Our starting design is a minibinder of 65 residues, built around two helices, with no well-defined way of sitting on its target. That target is a CZB domain-containing protein from Gammaproteobacteria, possibly just one domain of it.

Starting design: SREKRERLIEELDAVKDFNKRAYSLLSKIMDNDPSLEEIADEIMEVIRKQNQPLFEQFKEKLKKL

Target: MQDVISISAATSFLNTVKLDHAVWKNNIYKQMEERDFSTSVNTHKECRLGQWYFKGEGSNRFSHLPSFKCIDEPHSLVHSSGSEALKAGLGGDYKEMLKCIDMMESASESVIDNLDSLLEEYRQKTKQLLIKNRSYFGVVFYLFYT

A model of the two together, with the target as the first chain:
Amino acid sequence: MQDVISISAATSFLNTVKLDHAVWKNNIYKQMEERDFSTSVNTHKECRLGQWYFKGEGSNRFSHLPSFKCIDEPHSLVHSSGSEALKAGLGGDYKEMLKCIDMMESASESVIDNLDSLLEEYRQKTKQLLIKNRSYFGVVFYLFYT
Amino acid sequence: SREKRERLIEELDAVKDFNKRAYSLLSKIMDNDPSLEEIADEIMEVIRKQNQPLFEQFKEKLKKL
């Protein structure tokens, strides 16, 4: 029962994280379009996903799952590539700026793929735990009452 | 619920806003330097592939509310 509630909350949060990526990337594009290269952007540890990943319930609930471990590197790359795109734009180097944006978007795709895999891994492990608990209680009932 | 529906609508709007802004920036860069068209097109393709499934995913969730 707790795991089912946690799955629903985890699903809602992970989908919100996908939107957080869209909002963060939208701000990068906005800053480049407006030539606003002086405003700081969040590092990957400062954003909502980063807080969840390093200090929050993500680490506590998911740190043992393979896809969780795979999130950090591409997530860091999204933020560093976005920051480098702004630096390239400041220097007027549009070719380098687009190269950085390409890296950012590819890394973002990897983050999203790992988040989707993480949720599926969590669902499968929760499903297996519920099946195992049902079988265990059935064996105990049979042995104790028959 | 009304709150969950309003949140999903906000989520769909955020994806649409991102698409519009990204395409606007890339188009302006290509207008300024047409030699960058190939890399800009590649980026647009990655964005399209990334966002189409997100949009469909949120639409399906909205139908269930």
């Amino acid at each position: 029962m707790q795991d089912v509630i946690s799955i629903s909350a985890a699903t809602s949060f992970l989908n919100t994280v996908k939107l957080d990526h869209a909002v963060w990337k939208n701000n990068i594009y906005k800053q480049m379009e407006e030539r606003d290269f002086s405003t700081s952007v969040n590092t990957h540890k400062e954003c909502r996903l980063g807080q969840w990943y390093f200090k929050g319930e993500g680490s506590n609930r998911f740190s043992h799952l393979p896809s969780f471990k795979c999130i950090d590197e591409p997530h860091s790359l999204v933020h560093s590539s976005g920051s480098e795109a702004l630096k390239a734009g400041l220097g007027g180097d549009y070719k380098e700026m687009l190269k950085c944006i390409d890296m950012m978007e590819s890394a973002s795709e990897s983050v999203i793929d790992n988040l989707d895999s993480l949720l599926e891994e969590y669902r499968q492990k929760t499903k297996q735990l519920l099946i195992k608990n049902r079988s265990y209680f059935g064996v105990v009932f049979y042995l104790f009452y028959t | 619920s009304r709150e969950k529906r309003e949140r999903l609508i906000e989520e769909l709007d955020a994806v649409k806003d991102f698409n519009k802004r990204a395409y606007s920036l890339l188009s302006k860069i290509m207008d300024n330097d047409p030699s960058l068209e190939e890399i800009a097109d590649e980026i647009m393709e990655v964005i399209r592939k990334q966002n189409q499934p997100l949009f469909e995913q949120f639409k399906e969730k909205l139908k269930k509310l």

All the structures here are computer models, and every effect on binding is a prediction drawn from them, not a measurement. Each step mutates the binder and is compared with the current lead, initially the starting design.

We begin in the first helix with Phe18Trp/Arg21Leu, which is predicted to weaken binding. One aromatic ring grows and a positive charge disappears, but neither design settles on the target, so there are no reliable contacts to explain the loss.

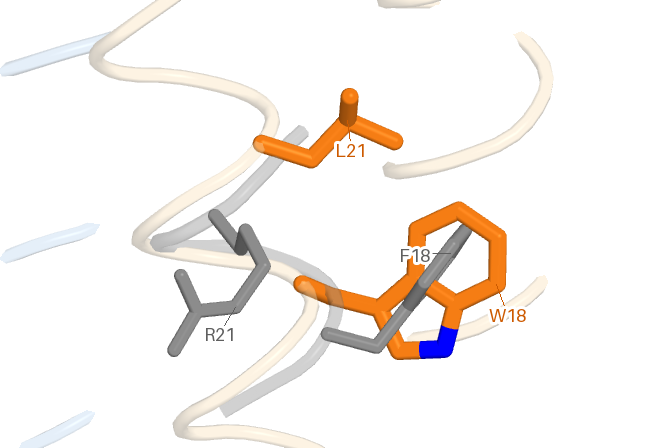
Phe18Trp/Arg21Leu, with the old binder laid onto the new pose and no target residue near enough to draw; close-ups show old side chains in gray, new ones in orange and target residues in blue. Dashes in these pictures mark polar contacts in a single prediction; the text counts only contacts that most of the models share.

Ala22Ile/Glu42Leu/Phe58Trp is computed to be unfavorable. It adds hydrophobic bulk to both helices, yet the binder's placement stays uncertain, and we cannot single out a cause.

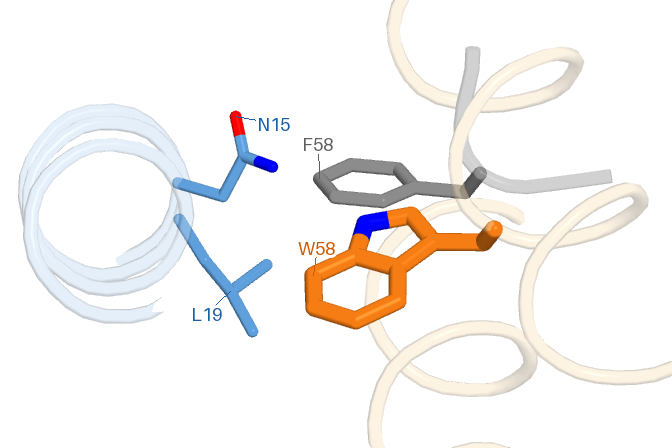
Phe58Trp beside the target's Asn15 and Leu19.

With Phe18Arg alone, the binder is predicted to bind more weakly. A flat, hydrophobic ring becomes a flexible, charged chain. The position may prefer the ring, though there is still no dependable pose to show why.

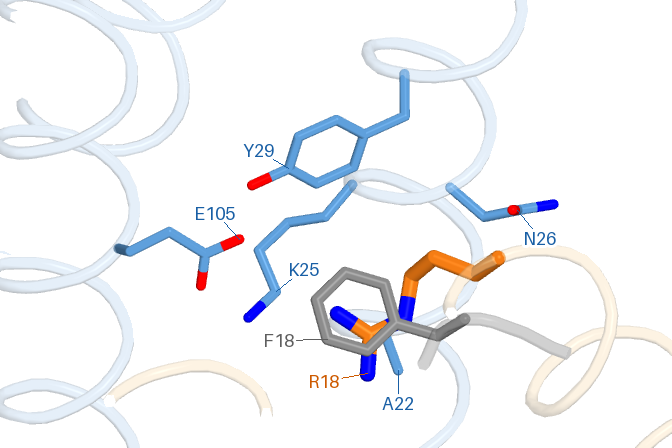
Phe18Arg among the target's Ala22, Lys25, Asn26, Tyr29 and Glu105.

Next comes Glu11Asp/Leu25Arg/Glu42Met, predicted to weaken binding. It shortens one acid, puts a charge in place of a leucine and makes another acid hydrophobic. The arrangement on the target remains unresolved, so these effects cannot be separated.

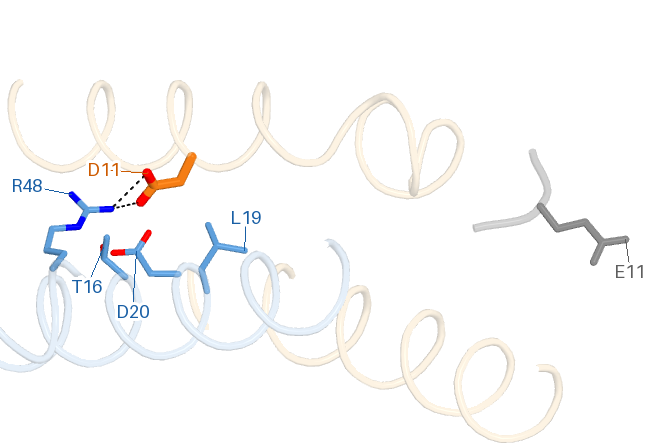
Glu11Asp near the target's Thr16, Leu19, Asp20 and Arg48, with the old binder laid onto the new pose.

Ala14Val leaves predicted binding about where it was. The first helix tolerates the branched side chain but gains no clear footing from it, and we keep the starting design.

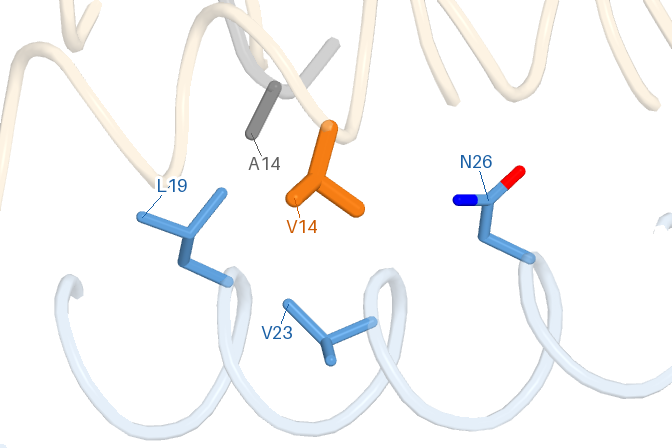
Ala14Val near the target's Leu19, Val23 and Asn26.

Asn32Ile, at the end of the first helix, is predicted to strengthen binding. The binder now takes a definite position, with Ile32 resting against the target's Tyr94. A hydrocarbon side chain plausibly suits that aromatic ring better than a polar amide does. This becomes the current lead.

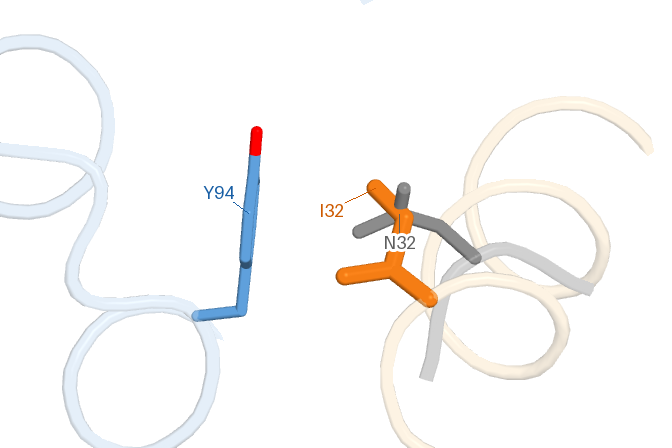
Asn32Ile next to the target's Tyr94.

Ala22Met is computed to be strongly unfavorable. The binder's Ala22 lies against the target's Tyr29, and with methionine there the defined pose is lost. The likely reading is that the gap fits little more than a methyl group, which also agrees with the earlier isoleucine combination.

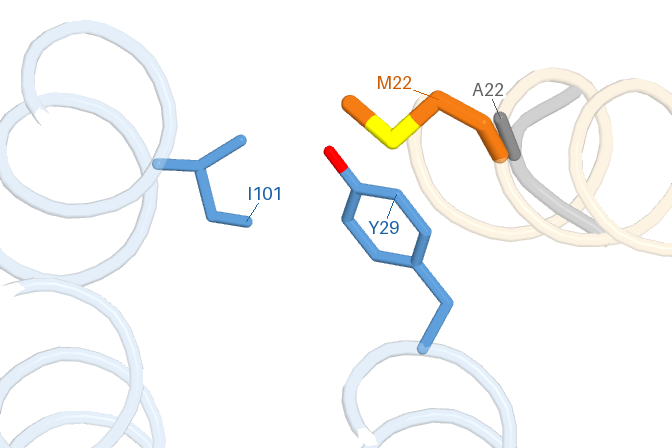
Ala22Met beside the target's Tyr29 and Ile101.

In the second helix, Ile43Thr is predicted to bind much more tightly. Isoleucine touches the target's Leu98, Ile101 and Asp102, while threonine keeps the hydrophobic partners and leaves the aspartate. Farther away, the binder's Leu12 reaches the target's Leu19, and its Val15 meets Val23 and Asn26. Some contacts go, including a close approach between the binder's Glu42 and the target's equally negative Asp102. The smaller residue may let the whole binder seat better, and Thr43 joins the current lead.

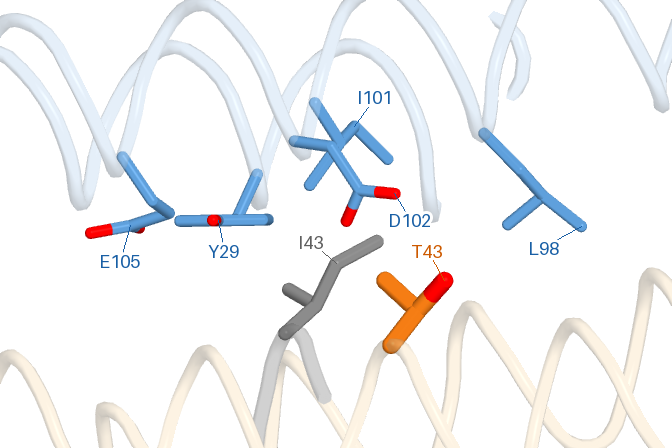
Ile43Thr among the target's Tyr29, Leu98, Ile101, Asp102 and Glu105.

Leu25Tyr is predicted to weaken binding sharply. In the first helix, the leucine nestles against the target's Tyr29, Met32 and Glu33. With tyrosine, the binder no longer has a reliable placement, probably because a long, rigid ring does not fit this space.

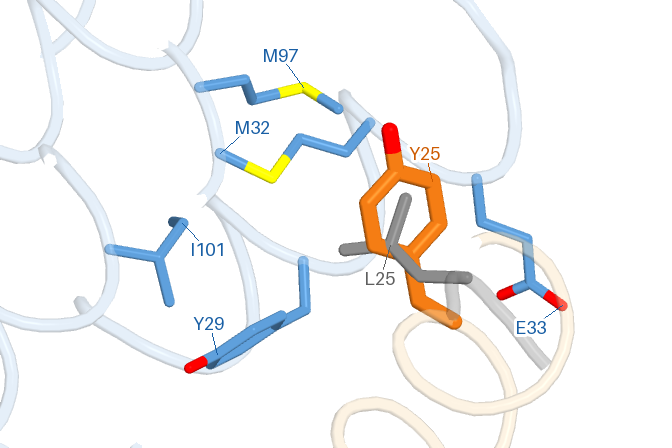
Leu25Tyr among the target's Tyr29, Met32, Glu33, Met97 and Ile101.

Trimming the second helix with Ile47Val is computed to be unfavorable. Isoleucine touches the target's Tyr29 and Ile101. Valine keeps Tyr29 but trades Ile101 for the charged Glu105, presumably a poorer neighbor for a hydrocarbon.

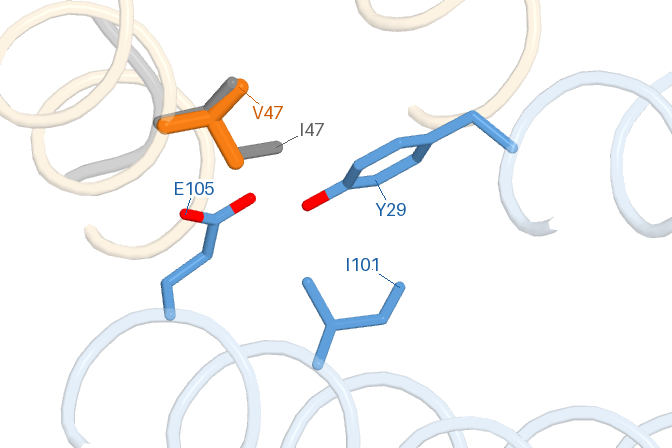
Ile47Val with the target's Tyr29, Ile101 and Glu105.

With Phe58Lys, the binder is predicted to bind far more weakly. The ring, late in the second helix, covers the target's Lys18, Leu19 and Ala22, and the pose becomes uncertain without it. Lysine would bring a positive charge to a largely hydrophobic patch that already has one at its edge, a plausible reason for the loss.

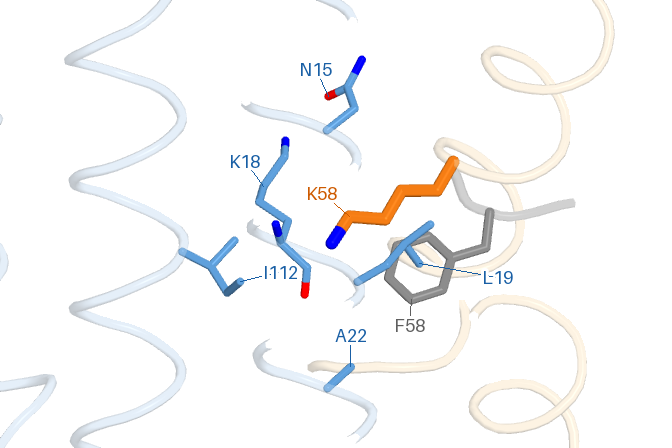
Phe58Lys among the target's Asn15, Lys18, Leu19, Ala22 and Ile112.

Ala14Ser makes no appreciable difference to predicted binding. Both residues keep a backbone hydrogen bond with the target's Asn26, and the hydroxyl adds no new partner. The binder's Glu11 slips away from the target's Val23 at little apparent cost. We stay with alanine.

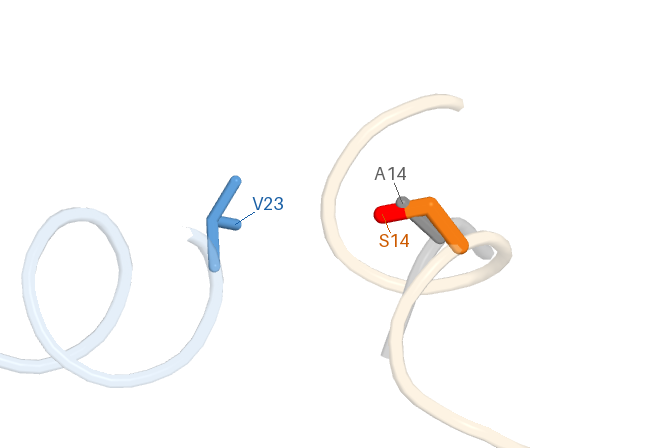
Ala14Ser near the target's Val23.

Leu8Tyr/Ile47Leu is computed to be very unfavorable. Tyr8 touches the target's Leu19, as the leucine did. Leu47, like valine before it, keeps the target's Tyr29 and exchanges Ile101 for Glu105. The binder also loses Glu11's contact with the target's Val23 and Gln50's hydrogen bond to Glu109. Isoleucine's shape may matter at position 47, but the tyrosine could share the blame.

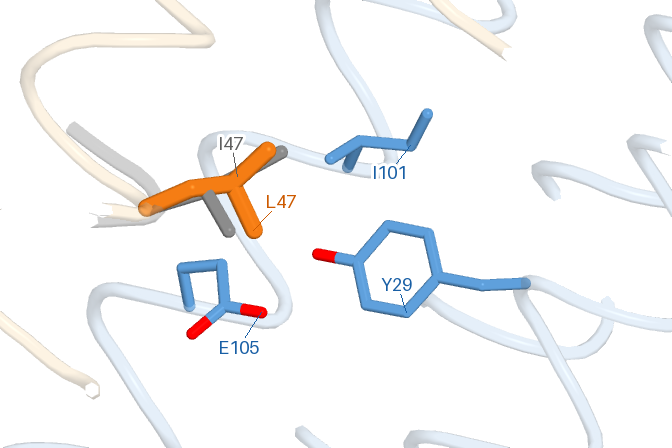
Ile47Leu with the target's Tyr29, Ile101 and Glu105.

Val46Lys/Lys61Met, both in the second helix, is predicted to strengthen binding. Val46 simply rests on the target's Glu105, whereas Lys46 also forms a salt bridge with Asp102 and a hydrogen bond to Ser106, chemistry well matched to this acidic stretch. Lys61 only grazes the target's Ser12 and Asn15, while Met61 settles against Asn15. Elsewhere, the binder's Gln50 gains a hydrogen bond to the target's Lys25, and its Ser24 and Leu25 let go of Glu33. We cannot divide the credit, and both mutations enter the current lead.

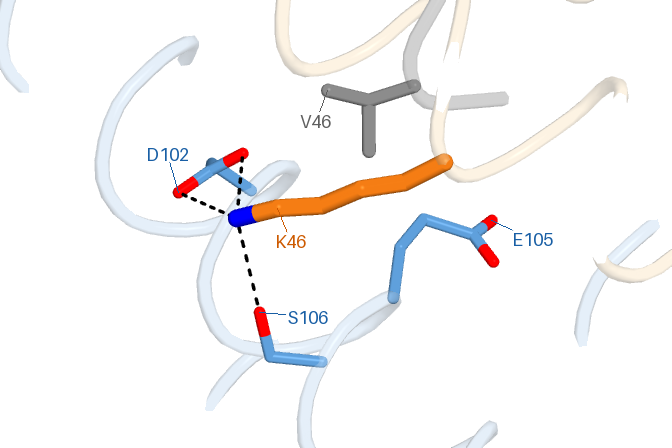
Val46Lys with the target's Asp102, Glu105 and Ser106.

For Phe18Tyr/Glu42Lys/Gln57Ser, predicted binding is essentially unchanged. Phe18 lies across the target's Ala22, Lys25, Asn26 and Tyr29. Tyrosine keeps most of that and adds hydrogen bonds to Lys25 and Glu105. Position 42 hardly reaches the target's Asp102 with either charge, and Ser57 keeps the hydrogen bond to the target's Lys18 while adding one to Asn15. Meanwhile, the binder's Glu11, Ala14 and Val15 lose contacts. Gains and losses may cancel, and the current lead stands.

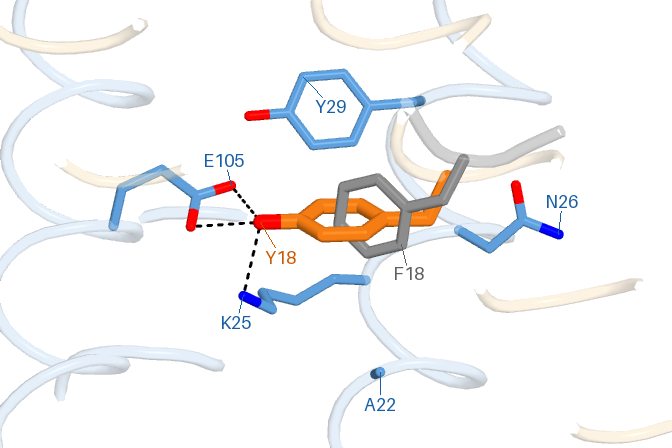
Phe18Tyr among the target's Ala22, Lys25, Asn26, Tyr29 and Glu105.

Reversing a charge in the first helix with Glu11Lys is predicted to weaken binding. Glutamate lies on the target's Leu19 and Val23, close to the negative Asp20. Lysine makes a salt bridge with Asp20, but it leaves Val23 and approaches the positive Arg48. The binder's Ala14 also loses its bond to the target's Asn26, and Val15 moves from Val23 to Leu19. The new ion pair apparently does not repay these disturbances.

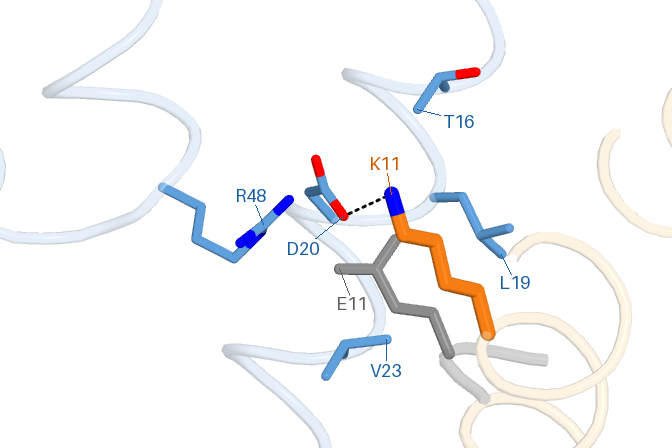
Glu11Lys among the target's Thr16, Leu19, Asp20, Val23 and Arg48.

Ala14Phe/Leu25Val/Gln50Glu is predicted to bind more tightly. Phe14 keeps the backbone bond to the target's Asn26 and spreads over Val23, Asn26, Asn27 and Lys30, a surface alanine is too short to cover. The compact Val25 retains the target's Tyr29 and Met32 and regains Glu33. Glu50 turns a hydrogen bond with the target's Lys25 into a salt bridge and keeps Ser108 and Ile112, though it now faces a like charge in its former partner, Glu105. Any of these mutations could drive the gain, and all pass into the current lead.

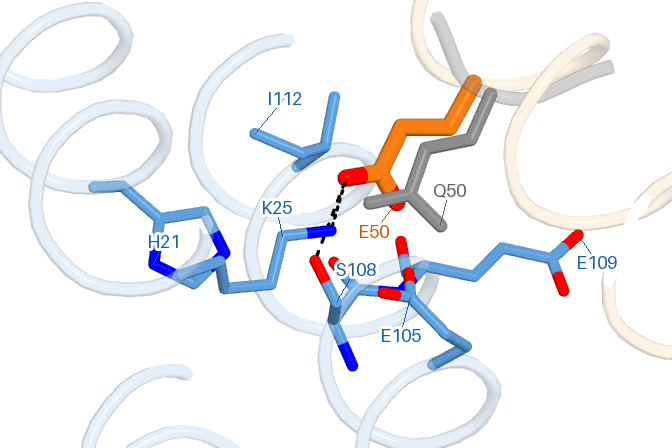
Gln50Glu among the target's His21, Lys25, Glu105, Ser108, Glu109 and Ile112.

Arg7Leu/Ala40Val is computed to be roughly neutral. Leu7 stays against the target's Arg48 without arginine's like charge, and Val40 touches the target's Leu98 just as alanine does. Removing the apparent repulsion brings no net benefit in this pairing, so neither mutation is kept.

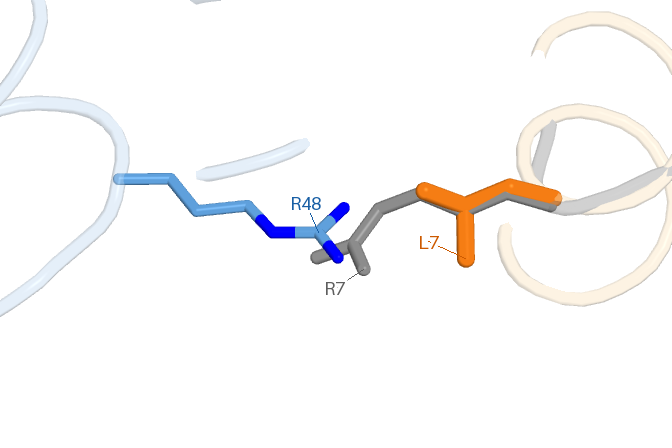
Arg7Leu beside the target's Arg48.

The best design overall therefore carries Ala14Phe/Leu25Val/Asn32Ile/Ile43Thr/Val46Lys/Gln50Glu/Lys61Met. It has a well-defined modelled interface and is predicted to bind much more tightly than the starting design.

Final design: SREKRERLIEELDFVKDFNKRAYSVLSKIMDIDPSLEEIADETMEKIRKENQPLFEQFKEMLKKL

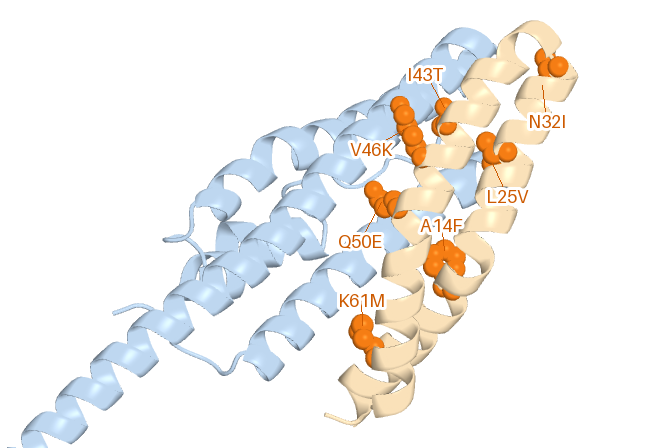
The whole final complex, with the target in pale blue, the binder in pale orange and the side chains that differ from the start as orange spheres.

So what does this target want? The predictions favor two helices that lay hydrophobic side chains along its helical face. Aromatic rings suit the broad patches: the binder's Phe14 over the target's Val23 and Asn26, Phe18 between the target's Ala22 and Tyr29, and Phe58 by Leu19. Near the target's Tyr29, they favor alanine at binder position 22, a modest aliphatic residue at 25 and isoleucine at 47. The binder's Ile29, Ile32 and Leu36 cover the stretch from the target's Tyr94 to Leu98. At position 43, the small, partly polar threonine is preferred to isoleucine, and in the final model it both touches the target's Ile101 and hydrogen bonds to Asp102.

Around that core, the favored design pairs its charges: the binder's Arg21 with the target's Glu33, Lys46 with Asp102, and Glu50 with Lys25. Lys46 and Glu50, like Phe14, Val25 and Met61, arrive with other mutations, so their individual worth remains uncertain.

The predictions argue against added bulk at binder positions 22 and 25, positive charges in place of Phe18 or Phe58, and shortening Ile47. They also warn against reversing Glu11 for the sake of a salt bridge, since an attractive new contact is only worth having if the surrounding fit survives.